Client: The target is the DUF1902 domain-containing protein from Vibrionales.
Target sequence: MQHNENTMYAYVYKGQNGTDNTLIATIGNQEKPLVSNCLDEIKNMSNLAIDLAAQHNLRVKLVKYQKEQEIDFGMFFK
Starting binder sequence: SALELRRRYYRLLFDLALIIIAKESGEKAEEYFEEFKKALAQFSTGGEKKREIIEIAERIVRSPDLSVEEIMESKRRIVELLQEVVAEEEQ

Folding the sequences together gives this model.
Amino acid sequence: MQHNENTMYAYVYKGQNGTDNTLIATIGNQEKPLVSNCLDEIKNMSNLAIDLAAQHNLRVKLVKYQKEQEIDFGMFFK
Amino acid sequence: SALELRRRYYRLLFDLALIIIAKESGEKAEEYFEEFKKALAQFSTGGEKKREIIEIAERIVRSPDLSVEEIMESKRRIVELLQEVVAEEEQ
């Protein structure tokens, strides 16, 4: 049902050099990137993402990332 | 204000993205669709365009076998119409 292991959602924007940057919100004393493998959490973050996008005039996208490859460093140190 | 109008536009884009993702994941998209309609109703202009937007979004939510291409074309059309509604509201 959930595809949490291999799927990640993130709110991203284009930086000045045209690269995708993850939106980061300040919550209390911490900065947290607006990313989650849970769609309900992504929905709960939407007001933060909207506020940041509107306040800073950012073009924001919701991007779905699919894991393509893992490299297990333990495997390299047998 | 321009900031408030931009917030409303982004709310609609984010709700639309949530509709599409929920549909693709096999989850209920109805709740996101209802939120989308509420957000769209805050615009006072674009009456017929708003009706078309709702019809297209409803088809995304309720049609059982839309292809990825059909969904993306529907998204493109909704965004085009939304931009026109926003432009009318700015005037």
């Amino acid at each position: 049902m959930q595809h949490n292991e291999n799927t990640m959602y993130a709110y991203v924007y284009k930086g000045q050099n045209g690269t995708d940057n993850t939106l980061i919100a300040t919550i209390g004393n911490q900065e947290k990137p607006l990313v989650s493998n849970c769609l309900d959490e992504i929905k709960n973050m939407s007001n933060l993402a909207i506020d940041l996008a509107a306040q800073h005039n950012l073009r924001v996208k919701l991007v779905k990332y699919q894991k393509e490859q893992e490299i297990d460093f333990g495997m390299f140190f047998k | 204000s321009a900031l408030e109008l931009r917030r409303r536009y982004y709310r609609l884009l984010f709700d639309l993205a949530l509709i599409i993702i929920a549909k693709e994941s096999g989850e209920k998209a109805e709740e996101y669709f209802e939120e989308f309609k509420k957000a769209l109703a805050q615009f006072s202009t674009g009456g017929e365009k708003k009706r078309e937007i709702i019809e297209i979004a409803e088809r995304i939510v309720r049609s059982p076998d839309l292809s990825v291409e059909e969904i993306m074309e529907s998204k493109r059309r909704i965004v085009e119409l939304l931009q026109e509604v926003v432009a009318e509201e700015e005037q």
Every structure and every outcome we discuss is computed by a prediction model, not measured, and may not reflect real binding.

Could you check whether R6K+R7N, which turns the binder's arginine 6 into lysine and its arginine 7 into asparagine, gives the target a stronger partner than the incumbent, here the starting design? Both sit on the binder's helix 1. R6 hydrogen-bonds to the backbone of the target's A54 and rests against A54 and N57. R7 lies against the target's I50 and A54 and forms a salt bridge with D51.

Consultant: No, a weaker one is predicted, so the starting design stays the incumbent. The model cannot place K6 or N7 reliably, so their new contacts are unknown. N7 carries no charge to pair with the target's acidic D51, which may be part of the loss, but this step cannot separate the two mutations.

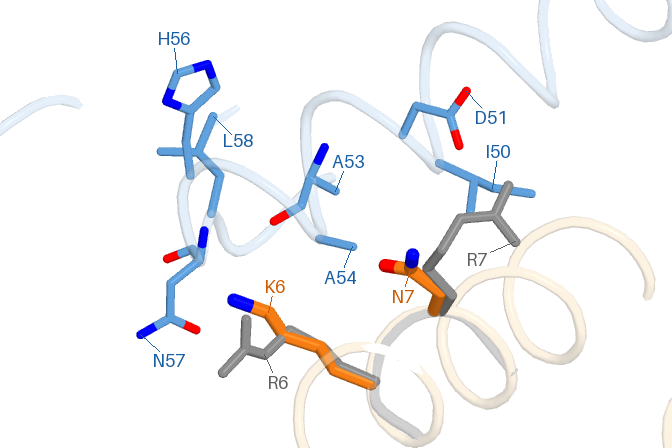
R6K+R7N laid onto the earlier design's pose, with the old side chains gray, the new ones orange and target residues including I50, D51, A54 and N57 blue. Dashes in these pictures mark polar contacts in a single prediction; the text counts only contacts that most of the models share.

Client: What is the expected binding outcome of Y32Q? Y32 is on helix 2 of the binder and lies against the target's K43.

Consultant: Probably unchanged binding, so the mutation is not carried forward. Q32 only grazes the target's K43. Glutamine lacks the tyrosine's broad ring, which likely explains the thinner contact, and the prediction suggests that this contact adds little here.

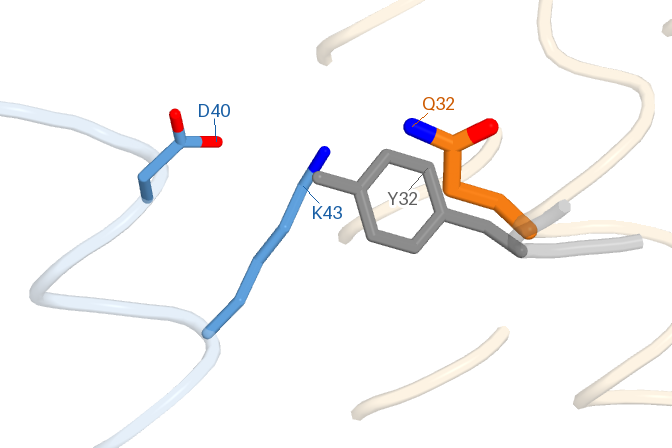
Y32Q beside the target's D40 and K43.

Client: How is binding affected by R7L+E24F? R7 still has the target's I50 and A54 against it and D51 as its salt-bridge partner. E24, further along helix 1, has no steady contact with the target.

Consultant: Negatively, by prediction, and the incumbent stays. Neither L7 nor F24 can be placed with confidence. Leucine cannot form a salt bridge with the target's D51, a plausible cost, though E24F could also be to blame.

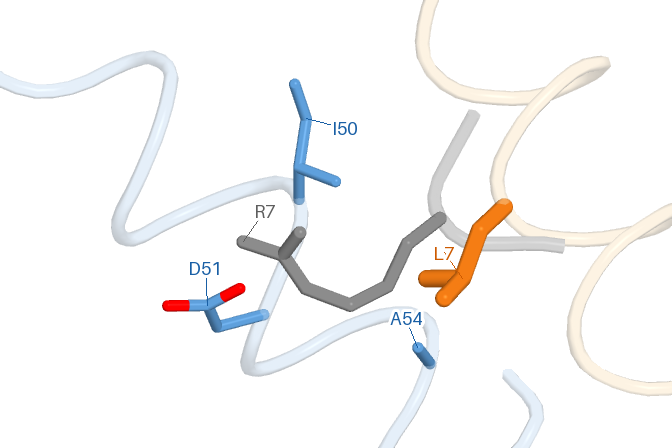
The R7L part of the step, with the target's I50, D51 and A54.

Client: I'm planning to introduce I21F. I21 is on helix 1 and sits against the target's Y9, L39 and L62. What happens to binding?

Consultant: Binding is predicted to increase by a large margin, and I21F becomes the incumbent. F21 keeps all three contacts and adds the target's V63 and K64. The larger aromatic side chain probably covers more of this mostly greasy patch. Elsewhere, the binder's E31 now forms a salt bridge with the target's K43, though it also comes near the like-charged D40, and R7 and Y10 let go of A54.

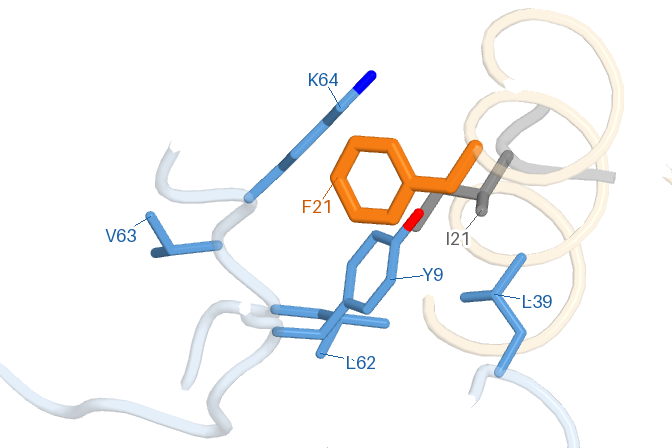
I21F against the target's Y9, L39, L62, V63 and K64.

Client: Does A22Y undermine what the incumbent already does well against the target? A22 is the next residue on helix 1 and just brushes the target's L39.

Consultant: Yes, it is predicted to undermine it badly, so A22 is kept. The model finds no dependable position for Y22. The likely problem is size: tyrosine is far bulkier than alanine, and there may be no room for it.

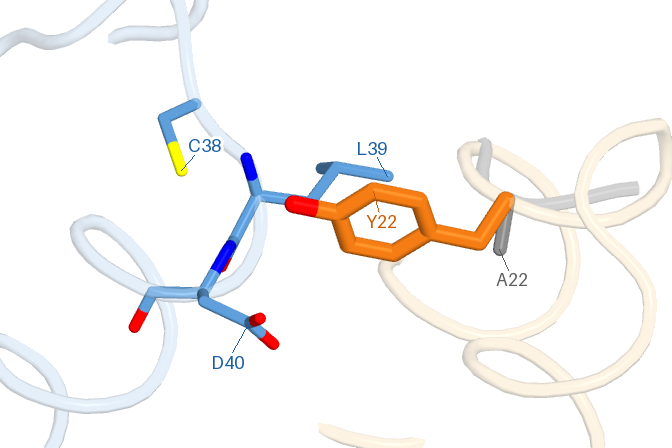
A22Y laid onto the earlier design's pose, near the target's C38, L39 and D40.

Client: Verdict on R6Y? In the incumbent, R6 hydrogen-bonds to the backbone of the target's A54.

Consultant: Neutral, as far as the model can tell, and R6 stays. Y6 hydrogen-bonds to the backbone of the target's A53 and L58 and rests against A53 and A54. Nearby, Y10 picks up V60 but loses A53, and L3 loses A54. Tyrosine can both hydrogen-bond and make greasy contact, so it may simply replace what the arginine did.

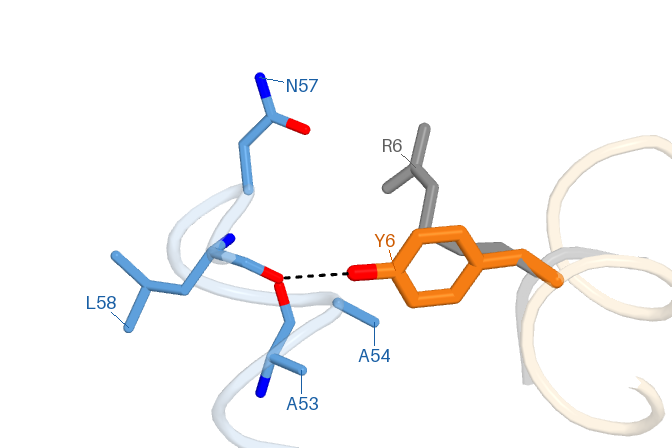
R6Y with the target's A53, A54, N57 and L58.

Client: Could you check whether F21Q gives the target a stronger partner than the incumbent? F21 now covers the target's Y9, L39, L62, V63 and K64.

Consultant: No, a much weaker one is predicted, and F21 stays. Q21 has no reliable placement. A polar side chain is probably a poor match for a patch built largely from greasy residues.

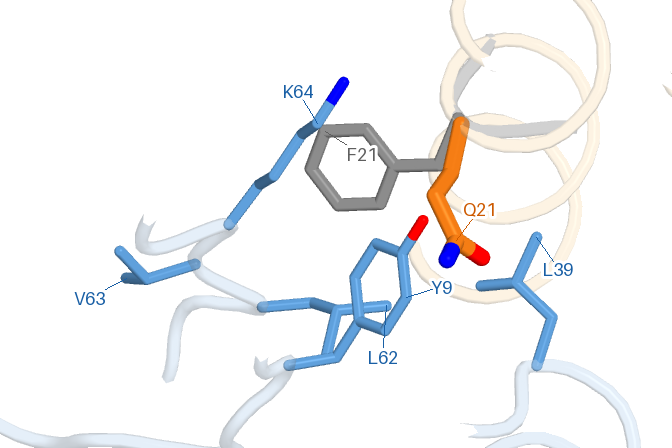
F21Q laid onto the earlier design's pose, with the target's Y9, L39, L62, V63 and K64.

Client: What is the expected binding outcome of F14L? F14 sits mid-helix 1, against the target's Y11, A49, I50 and V60.

Consultant: Probably diminished binding, so F14 is kept. L14 holds on to the target's Y11 and I50 and gains S46, but loses A49 and V60. The binder's A17 also comes away from L62, and Y10 gives up its hydrogen bond to the backbone of L58 while moving against I50 and A54. Leucine's smaller size may account for the lost contacts.

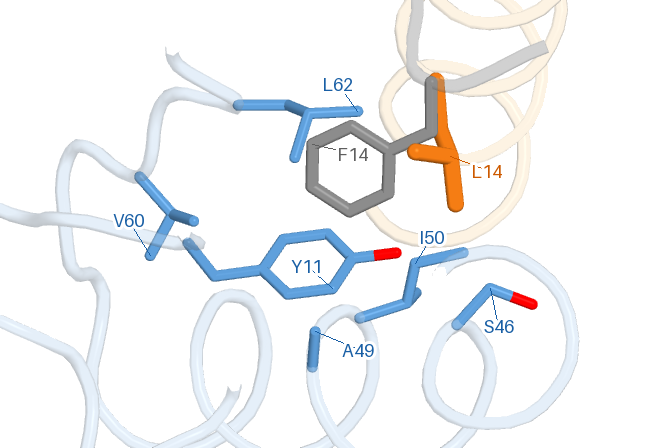
F14L among the target's Y11, S46, A49, I50, V60 and L62.

Client: How is binding affected by F21L? The phenylalanine has the same five target neighbors as before: Y9, L39, L62, V63 and K64.

Consultant: Negatively, the model predicts, and the incumbent is unchanged. L21 still meets the target's Y9, L39, L62 and K64, but not V63. Leucine is greasy too, so the shortfall probably comes from its smaller, non-aromatic side chain.

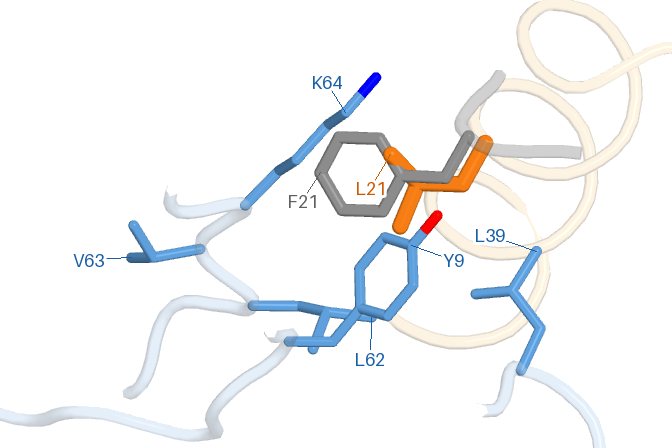
F21L against the target's Y9, L39, L62, V63 and K64.

Client: I'm planning to introduce F21R+E27K. F21 has those same neighbors, and E27, in the loop after helix 1, lightly touches the target's L39. What happens to binding?

Consultant: Binding is predicted to decrease, so neither mutation is kept. R21 stays near the target's Y9, L39, L62 and K64 and hydrogen-bonds to the backbone of L62, while K27 has no steady contact. The binder's E31 also loses its salt bridge with K43. One likely cost is that arginine puts a positive charge beside the target's K64, but the two mutations are not separated here.

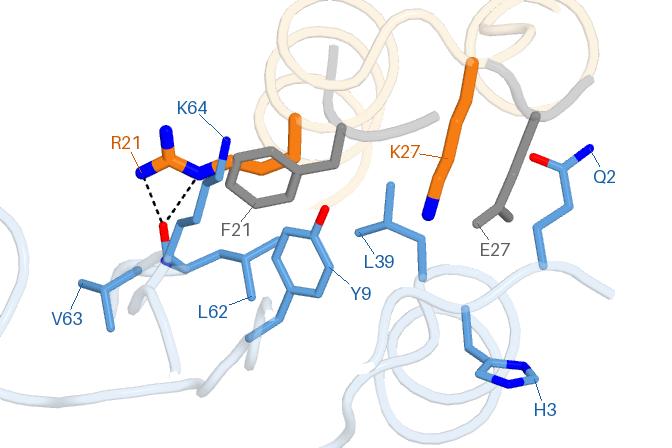
F21R+E27K near the target's Q2, H3, Y9, L39, L62, V63 and K64.

Client: Does F21R alone undermine what the incumbent already does well against the target? It would replace the same phenylalanine, with E27 left as it is.

Consultant: Yes, severely, according to the prediction, and F21 stays. This time R21 cannot be placed with confidence. The result fits the same inference: a charged side chain probably suits neither the greasy patch nor the neighboring K64.

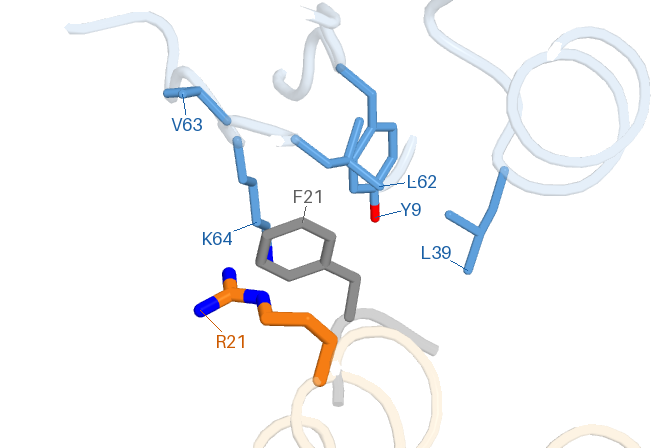
F21R with the target's Y9, L39, L62, V63 and K64.

Client: Verdict on L18M? L18 is on helix 1, against the target's I42, K43 and L62.

Consultant: Strongly detrimental, by prediction, so L18 is kept. M18 leaves all three and sits against the target's L39 instead. F14 loses A49 and I50 as well. Both side chains are greasy, so polarity is not the explanation; the lost contacts fit the drop, but why methionine shifts is unclear.

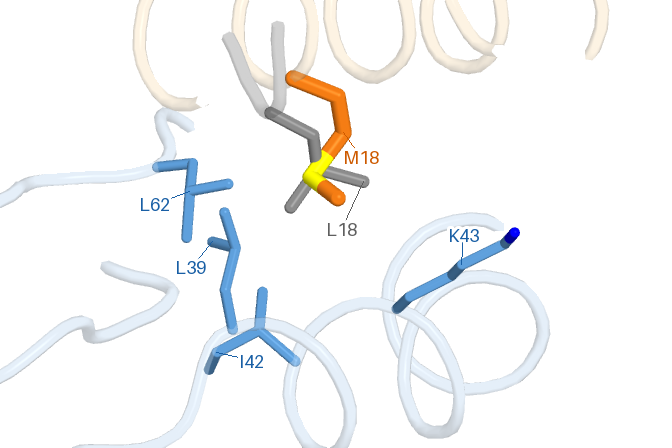
L18M beside the target's L39, I42, K43 and L62.

Client: Could you check whether F14I gives the target a stronger partner than the incumbent? F14 is still against the target's Y11, A49, I50 and V60.

Consultant: Yes, a stronger partner is predicted, and F14I joins I21F in the incumbent. I14 meets the target's Y11, S46 and I50, the same three residues that L14 met. Contacts therefore do not explain why isoleucine gains where leucine lost. The step even gives up some: L3 and R6 lose A54, and A17 loses L62.

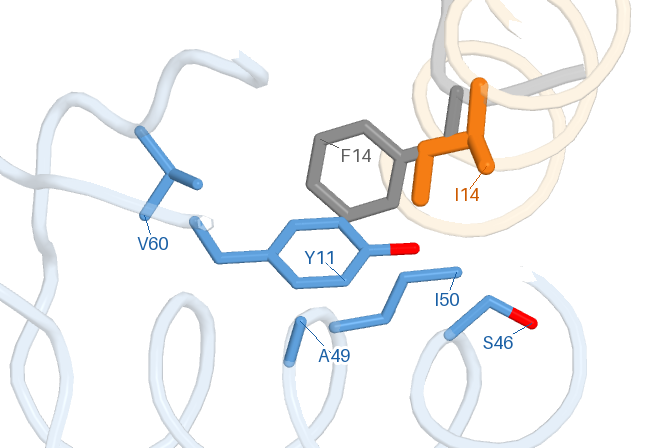
F14I with the target's Y11, S46, A49, I50 and V60.

Client: What is the expected binding outcome of R7L+E31Y? R7 lies against the target's I50 and pairs with D51. E31, on helix 2, pairs with K43 but sits near the like-charged D40.

Consultant: Probably diminished binding, and the incumbent stands. L7 keeps the target's I50 but loses the salt bridge with D51, while Y31 rests against K43 without pairing with it. Y10 also loses I50, A53 and its hydrogen bond to the backbone of L58. Two lost charge pairs are a likely cause, though the share of each mutation is unknown.

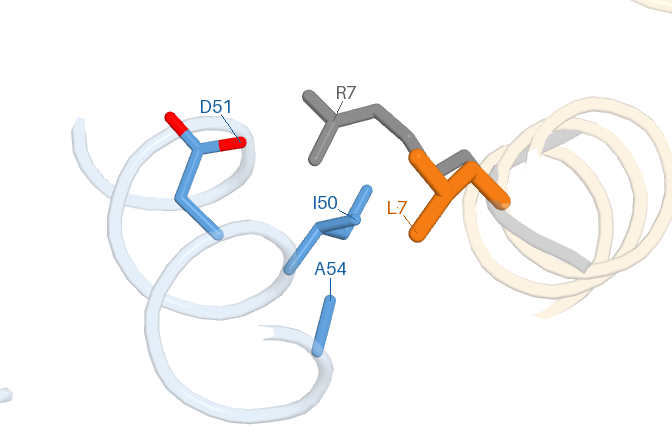
The R7L part of the step, with the target's I50, D51 and A54.

Client: How is binding affected by Y10H+S25D? Both are on helix 1. Y10 sits against the target's I50 and A53 and hydrogen-bonds to the backbone of L58, and S25 hydrogen-bonds to the target's Y9.

Consultant: Positively, the model predicts, so both mutations enter the incumbent. H10 moves to the target's V60, resting against it and hydrogen-bonding to its backbone. D25 keeps the hydrogen bond to Y9 and adds a salt bridge with K64. That new charge pair is a plausible source of the gain, but the histidine may matter just as much.

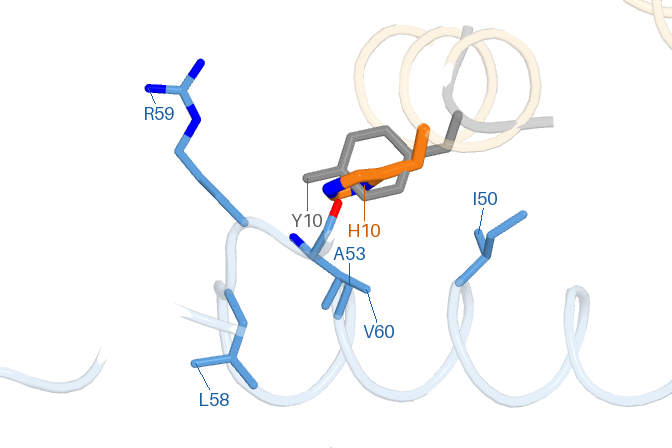
The Y10H part of the step, near the target's I50, A53, L58, R59 and V60.

Client: I'm planning to introduce I53A+V86A. I53 is on helix 3 and V86 on helix 4, and neither has steady contact with the target. What happens to binding?

Consultant: Binding is predicted to decrease, and both residues are kept. The alanines do not touch the target either, yet E24 and D25 lose their salt bridges with the target's K64, and D25 its hydrogen bond to Y9. Trimming two greasy side chains may loosen the binder's own packing, though the contacts cannot confirm that.

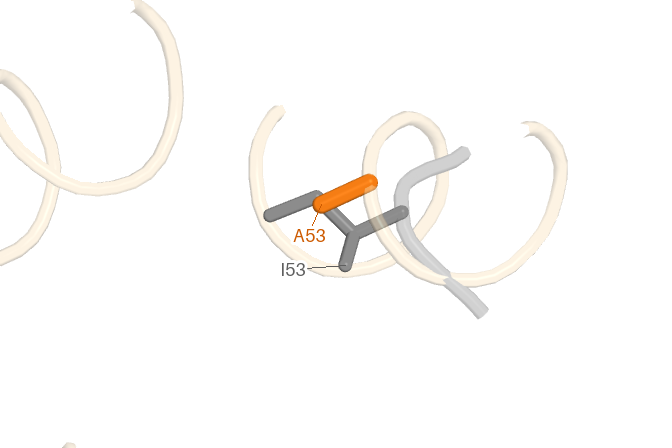
I53A, with no target residue close enough to be drawn.

Client: Does R7K undermine what the incumbent already does well against the target? R7 still lies against the target's I50 and pairs with D51.

Consultant: Yes, it is predicted to undermine it, so the arginine stays. Yet K7 keeps both contacts and adds the target's A54, so its own surroundings do not explain the result. The visible losses are further along helix 1, where E24 and D25 again let go of K64, and D25 of Y9.

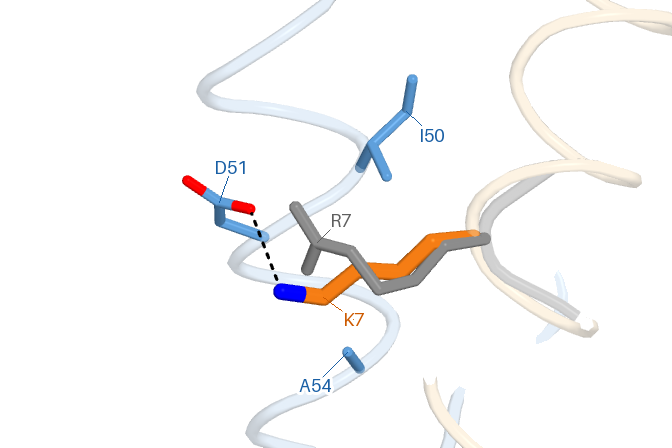
R7K with the target's I50, D51 and A54.

Client: Verdict on E27Q? The loop residue E27 lightly touches the target's M1, Y9 and L39.

Consultant: Neutral, by prediction, and the incumbent keeps E27. Q27 still brushes the target's Y9 and L39. Removing the negative charge seems to matter little where the contact is so slight.

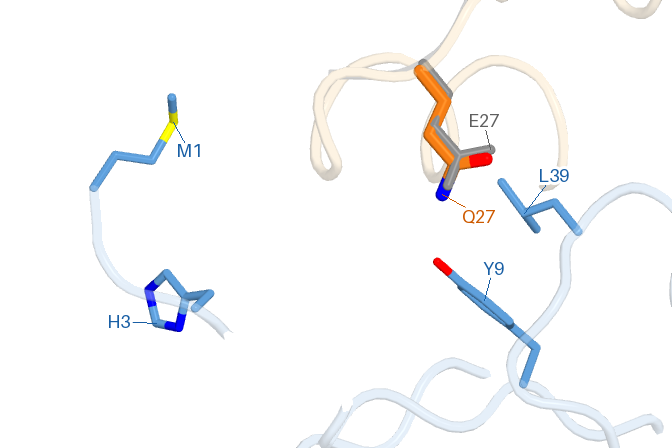
E27Q near the target's M1, H3, Y9 and L39.

Client: Could you check whether L12A+E27Q gives the target a stronger partner than the incumbent? L12 is on helix 1 without steady target contact, and E27 has the same light touches.

Consultant: No, a weaker one is predicted, and the incumbent holds. Neither A12 nor Q27 has steady contact with the target, and the pairings of E24 and D25 with K64 are lost once more. Since E27Q alone is predicted to be neutral, the loss probably traces to L12A. Leucine 12 may support the binder's own fold.

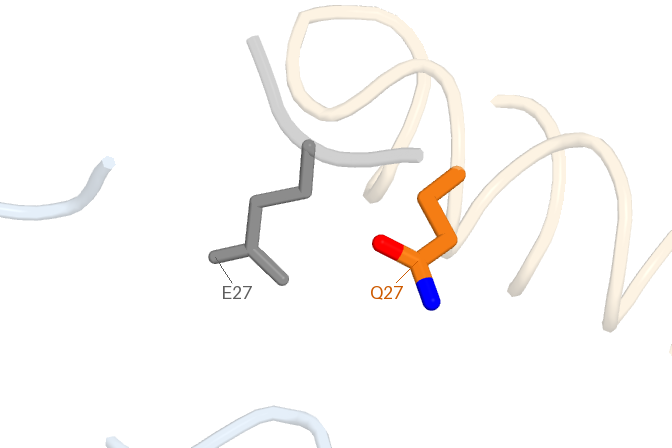
E27Q from the L12A+E27Q step, with the old binder laid onto the new pose and no target residue close enough to be drawn.

Client: Which design is the overall best, then?

Consultant: The incumbent after Y10H+S25D, which carries I21F, F14I, Y10H and S25D and is predicted to bind far better than the starting design.
Final binder sequence: SALELRRRYHRLLIDLALIIFAKEDGEKAEEYFEEFKKALAQFSTGGEKKREIIEIAERIVRSPDLSVEEIMESKRRIVELLQEVVAEEEQ

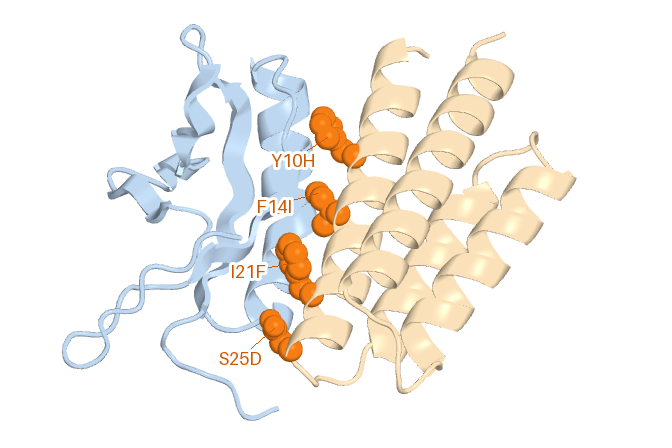
The whole final complex, with the target pale blue, the binder pale orange and the side chains that differ from the start shown as orange spheres.

Client: What does this target want from a binder?

Consultant: The predictions favor a helix 1 that does most of the work. Its center is position 21, set against the target's Y9, L39, L62, V63 and K64. Phenylalanine is favored there; isoleucine and leucine fall short, and so do glutamine and arginine. Position 22 beside it should stay small, and position 18 favors leucine over methionine. Position 14 favors isoleucine, for reasons the contacts do not show.

Charge matters at the edges. Arginine is favored at position 7, facing the target's D51; even lysine is predicted to be weaker. Acidic residues at 24 and 25 can pair with K64, and that pairing disappears in several of the weaker variants. S25D was only tested together with Y10H, so the credit remains shared.

Other positions look more tolerant: R6Y and E27Q are predicted to be neutral, as is Y32Q, though that one was tried only in the starting design. What to avoid is a polar or positively charged residue at 21, bulk at 22, and careless trimming of greasy residues that never touch the target, such as L12 and perhaps I53 or V86.